Substitutions in a nanobody against a bacterial RNA methyltransferase

The target is a bacterial RNA methyltransferase, possibly a single domain of it: MAYNEHLAGKVEALLREKPGFTMKKMFGGVGFLLHGNMACGVLSNDLIVRVGPQNYEKYLTLPEAREFDTSGRPMKGWVMVSFEGENKKPDLEIWVQRSAEFALGLPPKCSR

The starting nanobody, numbered sequentially along its chain, is: EVQLVESGGGLVQAGGSLRLSCVASGITVGTTVMAWYRQPPGNERDWVATIYLETLNYADSVKGRFTVSRDNAKNTLYLQMNSLEPEDTATYYCWDNRKNIWGQGTLVTVSS

Modelled complex:
């Protein structure tokens, strides 16, 4: 496993009582889903946050956020938020909340 | 502090209509993800409909028959249920994502 399990445990605690919550292993990390739609994930020491295309450019202006790029092409609507560094640490709860709001705004893939 | 109170449930014949209300306090219904769920007798709670900003989503089983709306002045979320079928019999719950708060539920019984 190539991800920060402590960070993942904090994310799980914020989401697990919501309806439709599930977790899935993904390449090198863990994904967190609401009604089958991925909201966020943890990869290494980063939170991968689904913010959607309407909020994408806005959130990329924040110093803690950068493009999520898996193959030399950024995934539009997804940002990486680092929880490592010498600057003020990001607010995990706010970023997880943003991802949950986007995922819950999508048509559910499962009713549970 | 946050409270959701459903009302409007009752007994109705198949083909009939009901309007459910969810009066909120401690949150503003227009600024958060809110949803309707239902729990049929002896079954698990299933997603029915979601409202977030300008976006509305419906379960396939209720599309075209149910409509979510809100009244910001009354801080109230509505579920208009038309063409009711016996399979719609359930306790209906209002849910708020931000605080993960459920209402007490209102029972809808659809008779043949």
């Amino acid at each position: 496993m190539a991800y920060n399990e402590h960070l993942a445990g904090k994310v799980e605690a914020l989401l697990r009582e919501k309806p439709g919550f599930t977790m899935k292993k993904m390449f090198g990390g863990v994904g967190f889903l609401l009604h089958g739609n991925m909201a966020c994930g943890v990869l290494s020491n980063d939170l991968i946050v689904r913010v959607g295309p309407q909020n994408y450019e806005k959130y990329l202006t924040l110093p803690e956020a950068r493009e999520f790029d898996t193959s030399g092409r950024p995934m539009k609507g997804w940002v990486m938020v680092s929880f490592e560094g010498e600057n003020k640490k990001p607010d995990l709860e706010i970023w997880v909340q943003r991802s949950a709001e986007f995922a819950l705004g999508l048509p559910p893939k499962c009713s549970r | 502090e946050v409270q959701l109170v459903e009302s409007g449930g009752g007994l109705v014949q198949a083909g009939g209509s009901l309007r459910l209300s969810c009066v909120a306090s401690g949150i503003t219904v227009g600024t958060t993800v809110m949803a309707w769920y239902r729990q049929p007798p002896g079954n698990e709670r299933d997603w029915v409909a979601t409202i977030y900003l300008e976006t509305l989503n419906y379960a396939d089983s209720v599309k075209g028959r149910f409509t979510v709306s809100r009244d910001n002045a009354k801080n109230t979320l509505y579920l208009q249920m038309n063409s009711l079928e016996p399979e719609d019999t359930a306790t209906y719950y209002c849910w708020d994502n931000r605080k993960n708060i459920w209402g007490q539920g209102t029972l809808v019984t659809v008779s043949s």

All structures and effects here are computed, from comparisons of predicted interfaces, and none is measured.

The first candidate is V33I/Y52R. In the binder, V33 of CDR1 rests against target E101 and L104, while Y52 of CDR2 lies against E101 and hydrogen bonds to it. The pair is predicted to be strongly deleterious, and the model cannot place the nanobody with confidence. Isoleucine may crowd a snug site on the target helix, or arginine may be a poor stand-in for the ring, but this candidate cannot separate the two.

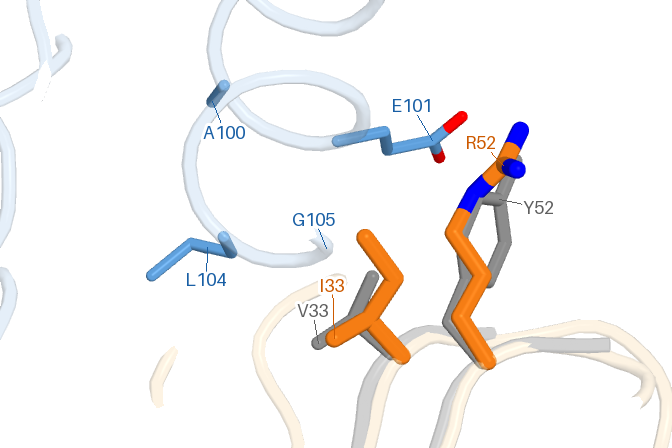
V33I/Y52R overlaid on the parent pose near target A100, E101, L104 and G105, with old side chains gray, new ones orange and target residues blue. Dashes in these pictures mark polar contacts in a single prediction; some don't hold up in repeat predictions, and the text doesn't count them.

T50V/T55I/N100D alters CDR2 and CDR3. T50 and T55 only graze target L104 and G105, respectively, whereas N100 hydrogen bonds to the backbone of target E17 and lies against K18. The result is a large predicted loss, with no reliable docking. Aspartate would lack the amide that can donate to a backbone carbonyl and would bring negative charge near E17, though the threonine substitutions could also be responsible.

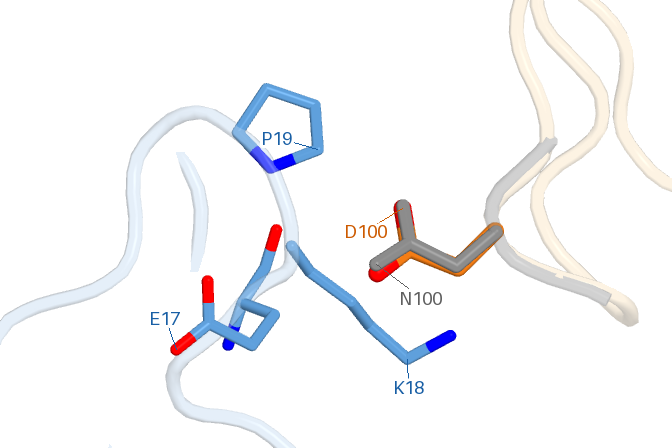
N100D overlaid on the parent pose beside target E17, K18 and P19.

Next comes T50P/N57S/W95M. Besides the lightly engaged T50, this replaces N57 of CDR2, which hydrogen bonds to the target G105 backbone and leans on P107, and W95 of CDR3, which covers target K18, P19 and L104. The prediction is strongly deleterious, and the pose is uncertain. Each substitution has a plausible cost: proline can distort a strand, serine has less reach, and methionine lacks the broad face of an indole.

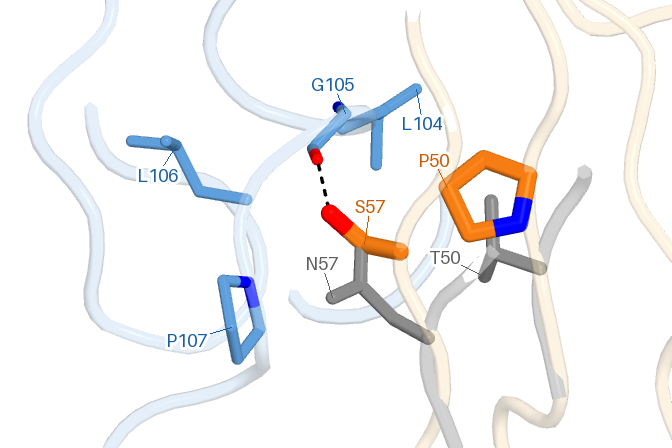
N57S and T50P with target L104, G105, L106 and P107.

R98S replaces a CDR3 arginine that forms a salt bridge with target E101. This is predicted to be beneficial, and the candidate becomes the parent sequence. S98 merely brushes target Q97, so new contacts do not explain the gain. An exposed salt bridge may return too little to pay for desolvating and ordering a long side chain.

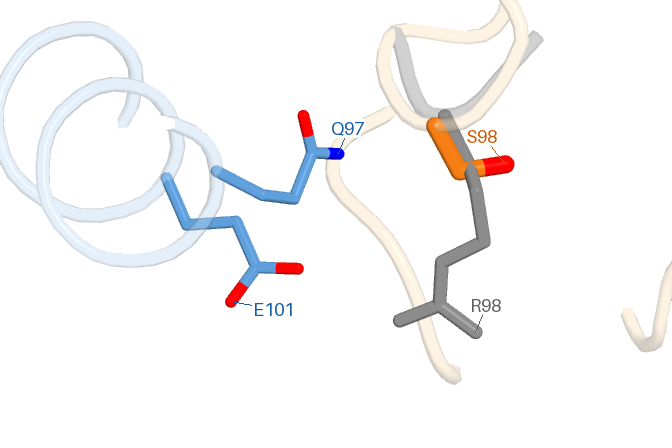
R98S with target Q97 and E101.

V33F/S98D puts a ring where the binder's valine meets target E101 and L104, and an acid where the new serine skims Q97. A large loss is predicted, and no convincing complex forms. Phenylalanine may be too big for the site, in keeping with the V33I candidate, and aspartate could be repelled by target E101.

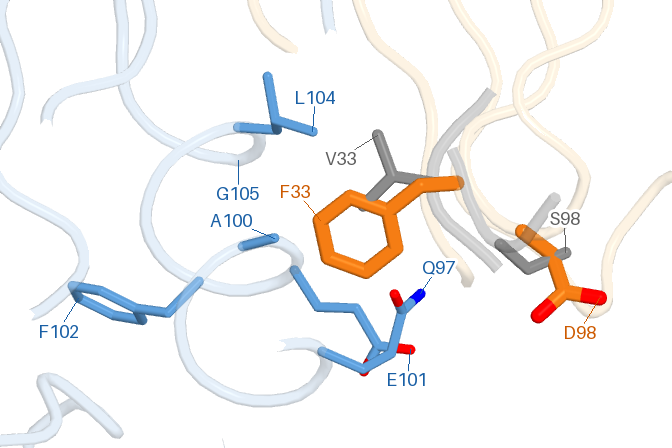
V33F/S98D with target Q97, A100, E101, F102, L104 and G105.

N100S shortens the binder residue that touches target K18 and bonds to the E17 backbone. It is predicted to be neutral, so the parent sequence stays. Serine gives up the E17 bond but makes one to K18, which probably compensates. Elsewhere, a salt bridge between framework E44 and target R112 disappears without evident cost.

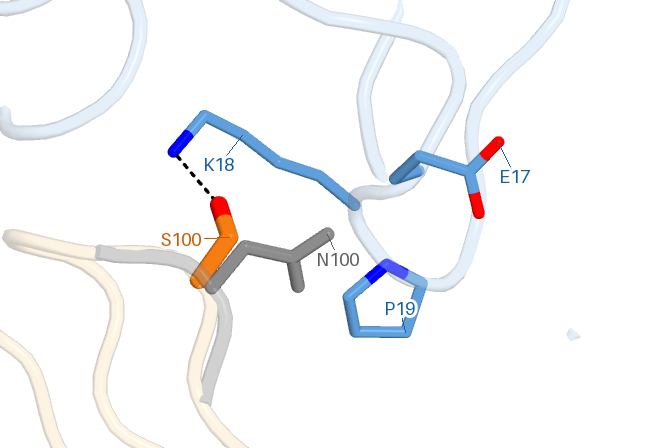
N100S with target E17, K18 and P19.

G30S/T31D changes two CDR1 residues that have no persistent contact with the target. The pair brings a predicted gain and is carried forward. Neither new residue engages the target steadily either, and binder E44 loses its hold on target R112, so the contacts offer no explanation. An effect on loop conformation or overall charge is possible, and the credit belongs to the pair.

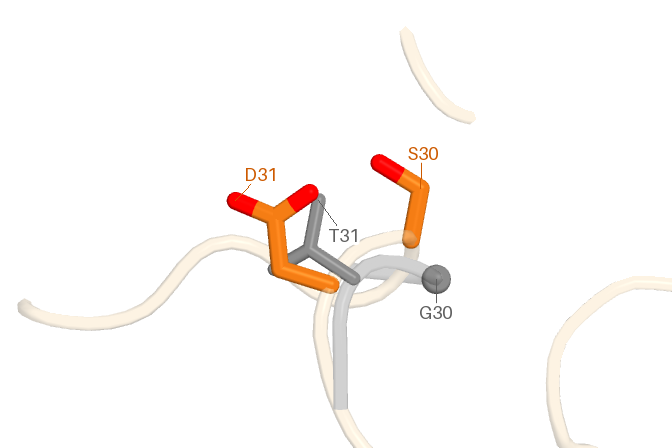
G30S/T31D, with no target residue close enough to be drawn.

W95L/N100S combines the serine tried earlier, in place of the asparagine bonded to target E17, with a leucine for the tryptophan spanning K18, P19 and L104. The combination is predicted to be strongly deleterious and leaves the pose in doubt. Since N100S was neutral on the previous parent sequence, suspicion falls on W95L. Leucine is probably too small to bridge the target's P19 loop and L104 helix.

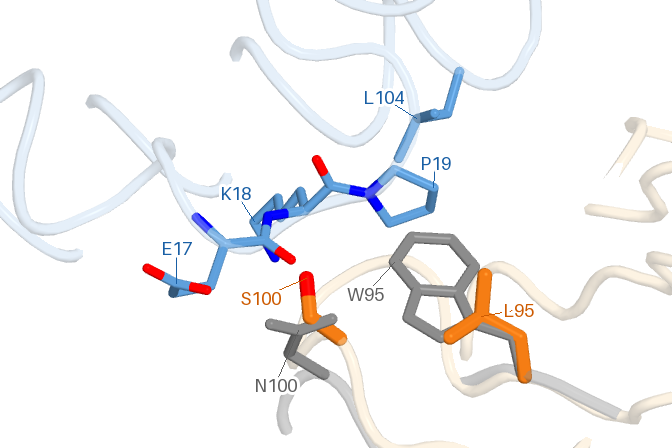
W95L/N100S overlaid on the parent pose near target E17, K18, P19 and L104.

Y52R now appears alone, replacing the tyrosine that lies against target E101 and hydrogen bonds to it. It gives a predicted loss. The arginine stretches along target E101, F102 and G105 and bonds to the E101 backbone, but forms no salt bridge, so its charge may be partly buried without a partner. The effect is milder than that of V33I/Y52R on the starting sequence, which hints that V33I had a cost of its own.

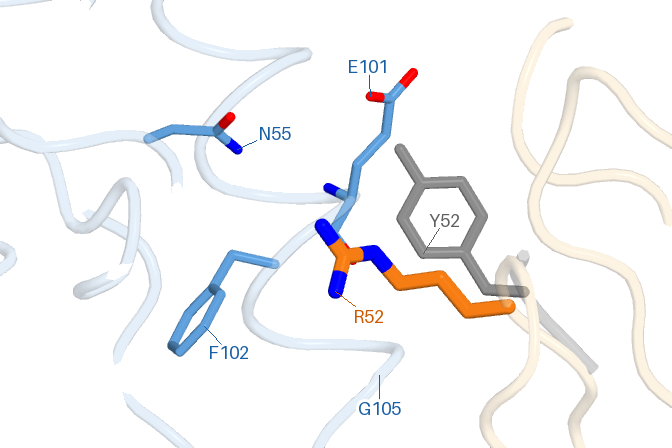
Y52R with target N55, E101, F102 and G105.

In T32S/S98K, the CDR1 threonine has no steady partner and the CDR3 serine only skims target Q97. This candidate is predicted to be deleterious. S32 stays unengaged and K98 still just brushes Q97, while the salt bridge from binder E44 to target R112 returns without rescuing the design. The result fits the idea that long basic residues are a poor match for position 98, although T32S could have disturbed CDR1.

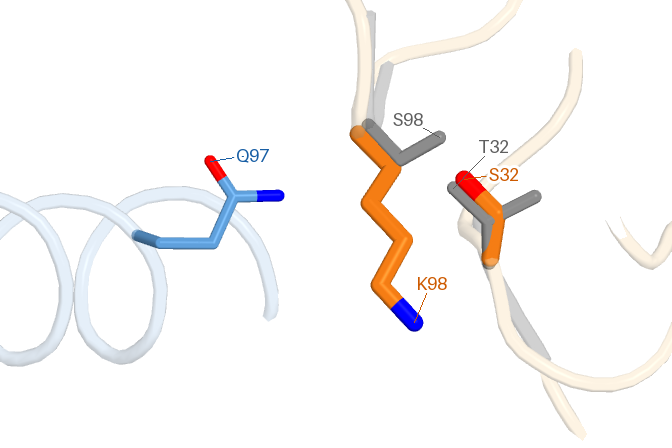
T32S/S98K with target Q97.

Y52L/S98G exchanges the tyrosine bonded to target E101 for an aliphatic residue and removes the serine side chain near Q97. Here the predicted loss is large. L52 makes only glancing contact with target E101 and G105, and G98 remains at the fringe of Q97. The tyrosine's interactions seem to be lost with nothing in exchange, and glycine may also loosen CDR3.

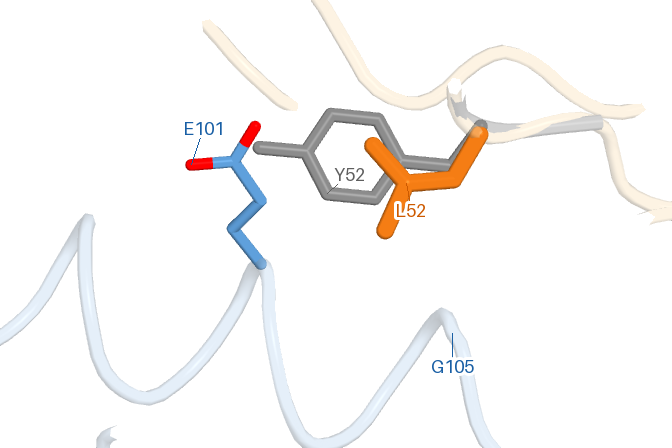
Y52L with target E101 and G105.

Y52L/S98G/N100L repeats those substitutions and also replaces the asparagine that contacts target E17 and K18. It too is predicted to be strongly deleterious relative to the parent sequence, and now the model finds no dependable pose. That difference points to N100L. Unlike asparagine or serine, leucine has no side-chain hydrogen bond to offer this polar loop.

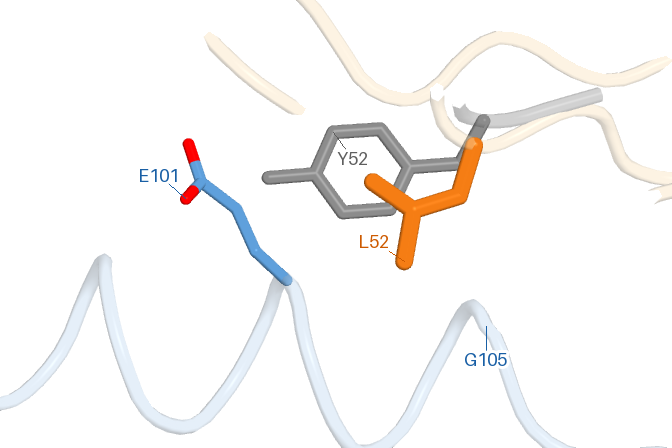
Y52L overlaid on the parent pose near target E101 and G105.

N57S alone tests the CDR2 asparagine that bonds to the target G105 backbone and rests on P107. This single substitution produces a large predicted loss. Serine is left loosely touching target G105, L106 and P107, without the hydrogen bond. Backbone carbonyls at the end of a helix are good acceptors, and asparagine apparently has the length to reach one here while serine falls short.

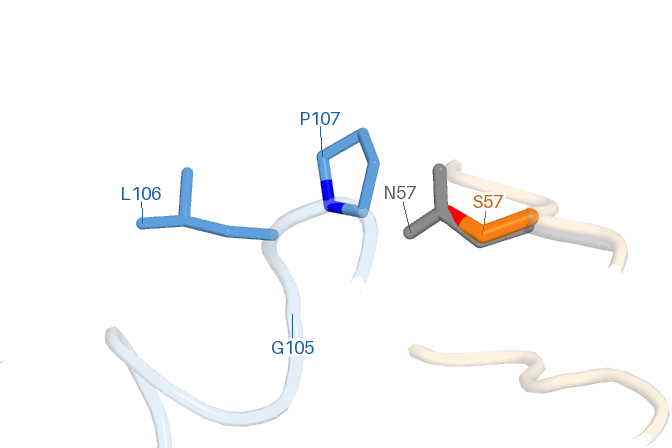
N57S with target G105, L106 and P107.

N97I/N100R replaces two CDR3 asparagines. Binder N97 hydrogen bonds to target K18, through its backbone as well as its side chain, and touches L104, while N100 holds the E17 backbone and lies against K18. The candidate is predicted to be strongly deleterious, with no trustworthy placement. Isoleucine cannot make the side-chain bond, and arginine brings bulk and positive charge next to the target lysine, so either could upset this patch.

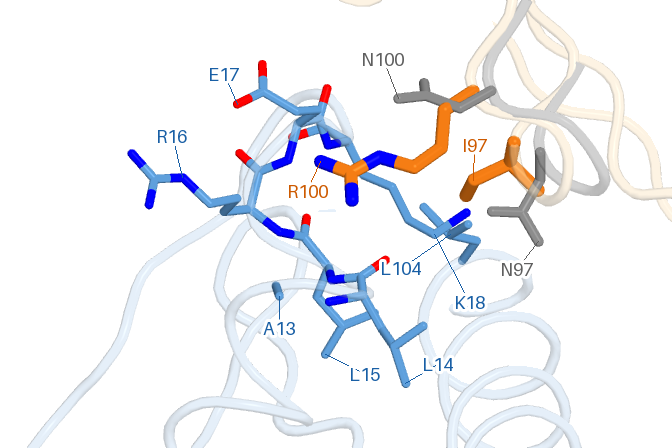
N97I/N100R overlaid on the parent pose near target residues A13 through K18 and L104.

T50I/Y52A/S98V changes the threonine that grazes target L104, the tyrosine bonded to E101 and the serine at the edge of Q97. Together they are predicted to be beneficial, and all three enter the parent sequence. I50 lightly touches target H35, L104 and P108, A52 just reaches G105, and V98 brushes Q97. Binder T55, itself unchanged, gains a hydrogen bond to the target G105 backbone. Perhaps alanine lets CDR2 settle closer in a way that leucine and arginine do not, while isoleucine adds nonpolar surface. No substitution is isolated, but the tyrosine is evidently dispensable in this combination.

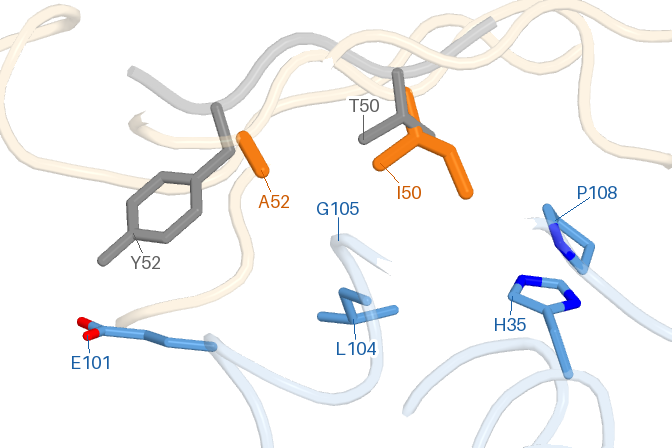
T50I/Y52A with target H35, E101, L104, G105 and P108.

T55I/W95Y/N97K replaces the threonine now bonded to target G105, the tryptophan over K18, P19 and L104, and the asparagine bonded to K18. A large predicted loss follows, and the complex is no longer modelled with confidence. Isoleucine lacks the hydroxyl, tyrosine offers a smaller ring, and lysine would face another lysine. Any of these could account for it.

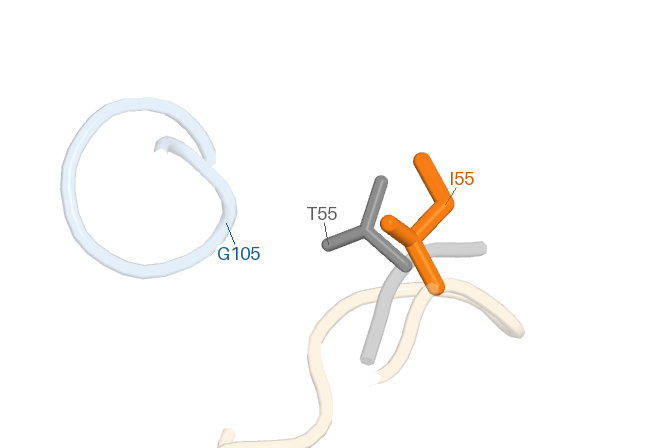
T55I overlaid on the parent pose beside target G105.

I50T/N97H/V98R restores two starting residues, in place of the isoleucine near target H35, L104 and P108 and the valine near Q97, and puts histidine where asparagine bonds to K18. The prediction is strongly deleterious. Yet H97 keeps the bonds to K18 and lies against target Q97, A100, E101 and L104, R98 meets Q97 and regains its salt bridge with E101, and framework D46 pairs with target R112. T50 again only grazes L104. The added contacts do not explain a loss, though it agrees with the earlier benefit of removing R98, and the thinner packing at binder position 50 or the histidine's bulk may contribute.

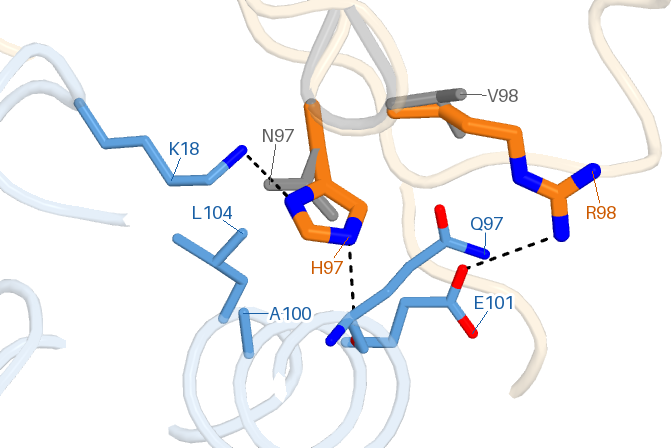
N97H/V98R with target K18, Q97, A100, E101 and L104.

The best design overall carries G30S/T31D/T50I/Y52A/R98V, has a confidently modelled interface and represents a large predicted gain over the start: EVQLVESGGGLVQAGGSLRLSCVASGITVSDTVMAWYRQPPGNERDWVAIIALETLNYADSVKGRFTVSRDNAKNTLYLQMNSLEPEDTATYYCWDNVKNIWGQGTLVTVSS

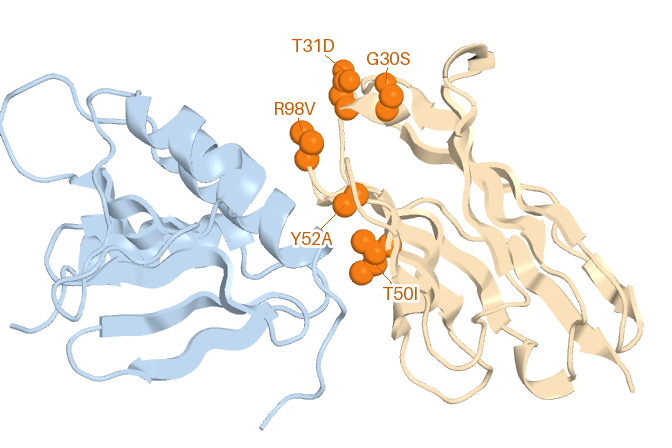
The whole final complex, with the target pale blue, the binder pale orange and the side chains that differ from the start as orange spheres.

The predictions favor a binder that spans the target's E17 to P19 loop and the helix end running from E101 to P108. Binder W95 bridges the two, and every candidate that replaces it fares badly, although none changes it alone. V33 seems to need to stay compact against target E101 and L104. Framework Y37, W47 and W102, which are never varied, cover target P19, H35 and P108.

Around that core, the predictions favor short, uncharged hydrogen-bonding side chains: T55 and especially N57 for the target G105 backbone, N97 for K18, and asparagine or serine at binder position 100. I50, A52 and V98 are favored as a set, as are S30 and D31 away from the interface. They argue against shortening N57, adding bulk at binder position 33, putting nonpolar or charged residues at 97 or 100, and placing long basic residues at 52 or 98. Salt bridges to target E101 and R112 look attractive, but the best predicted design does without them.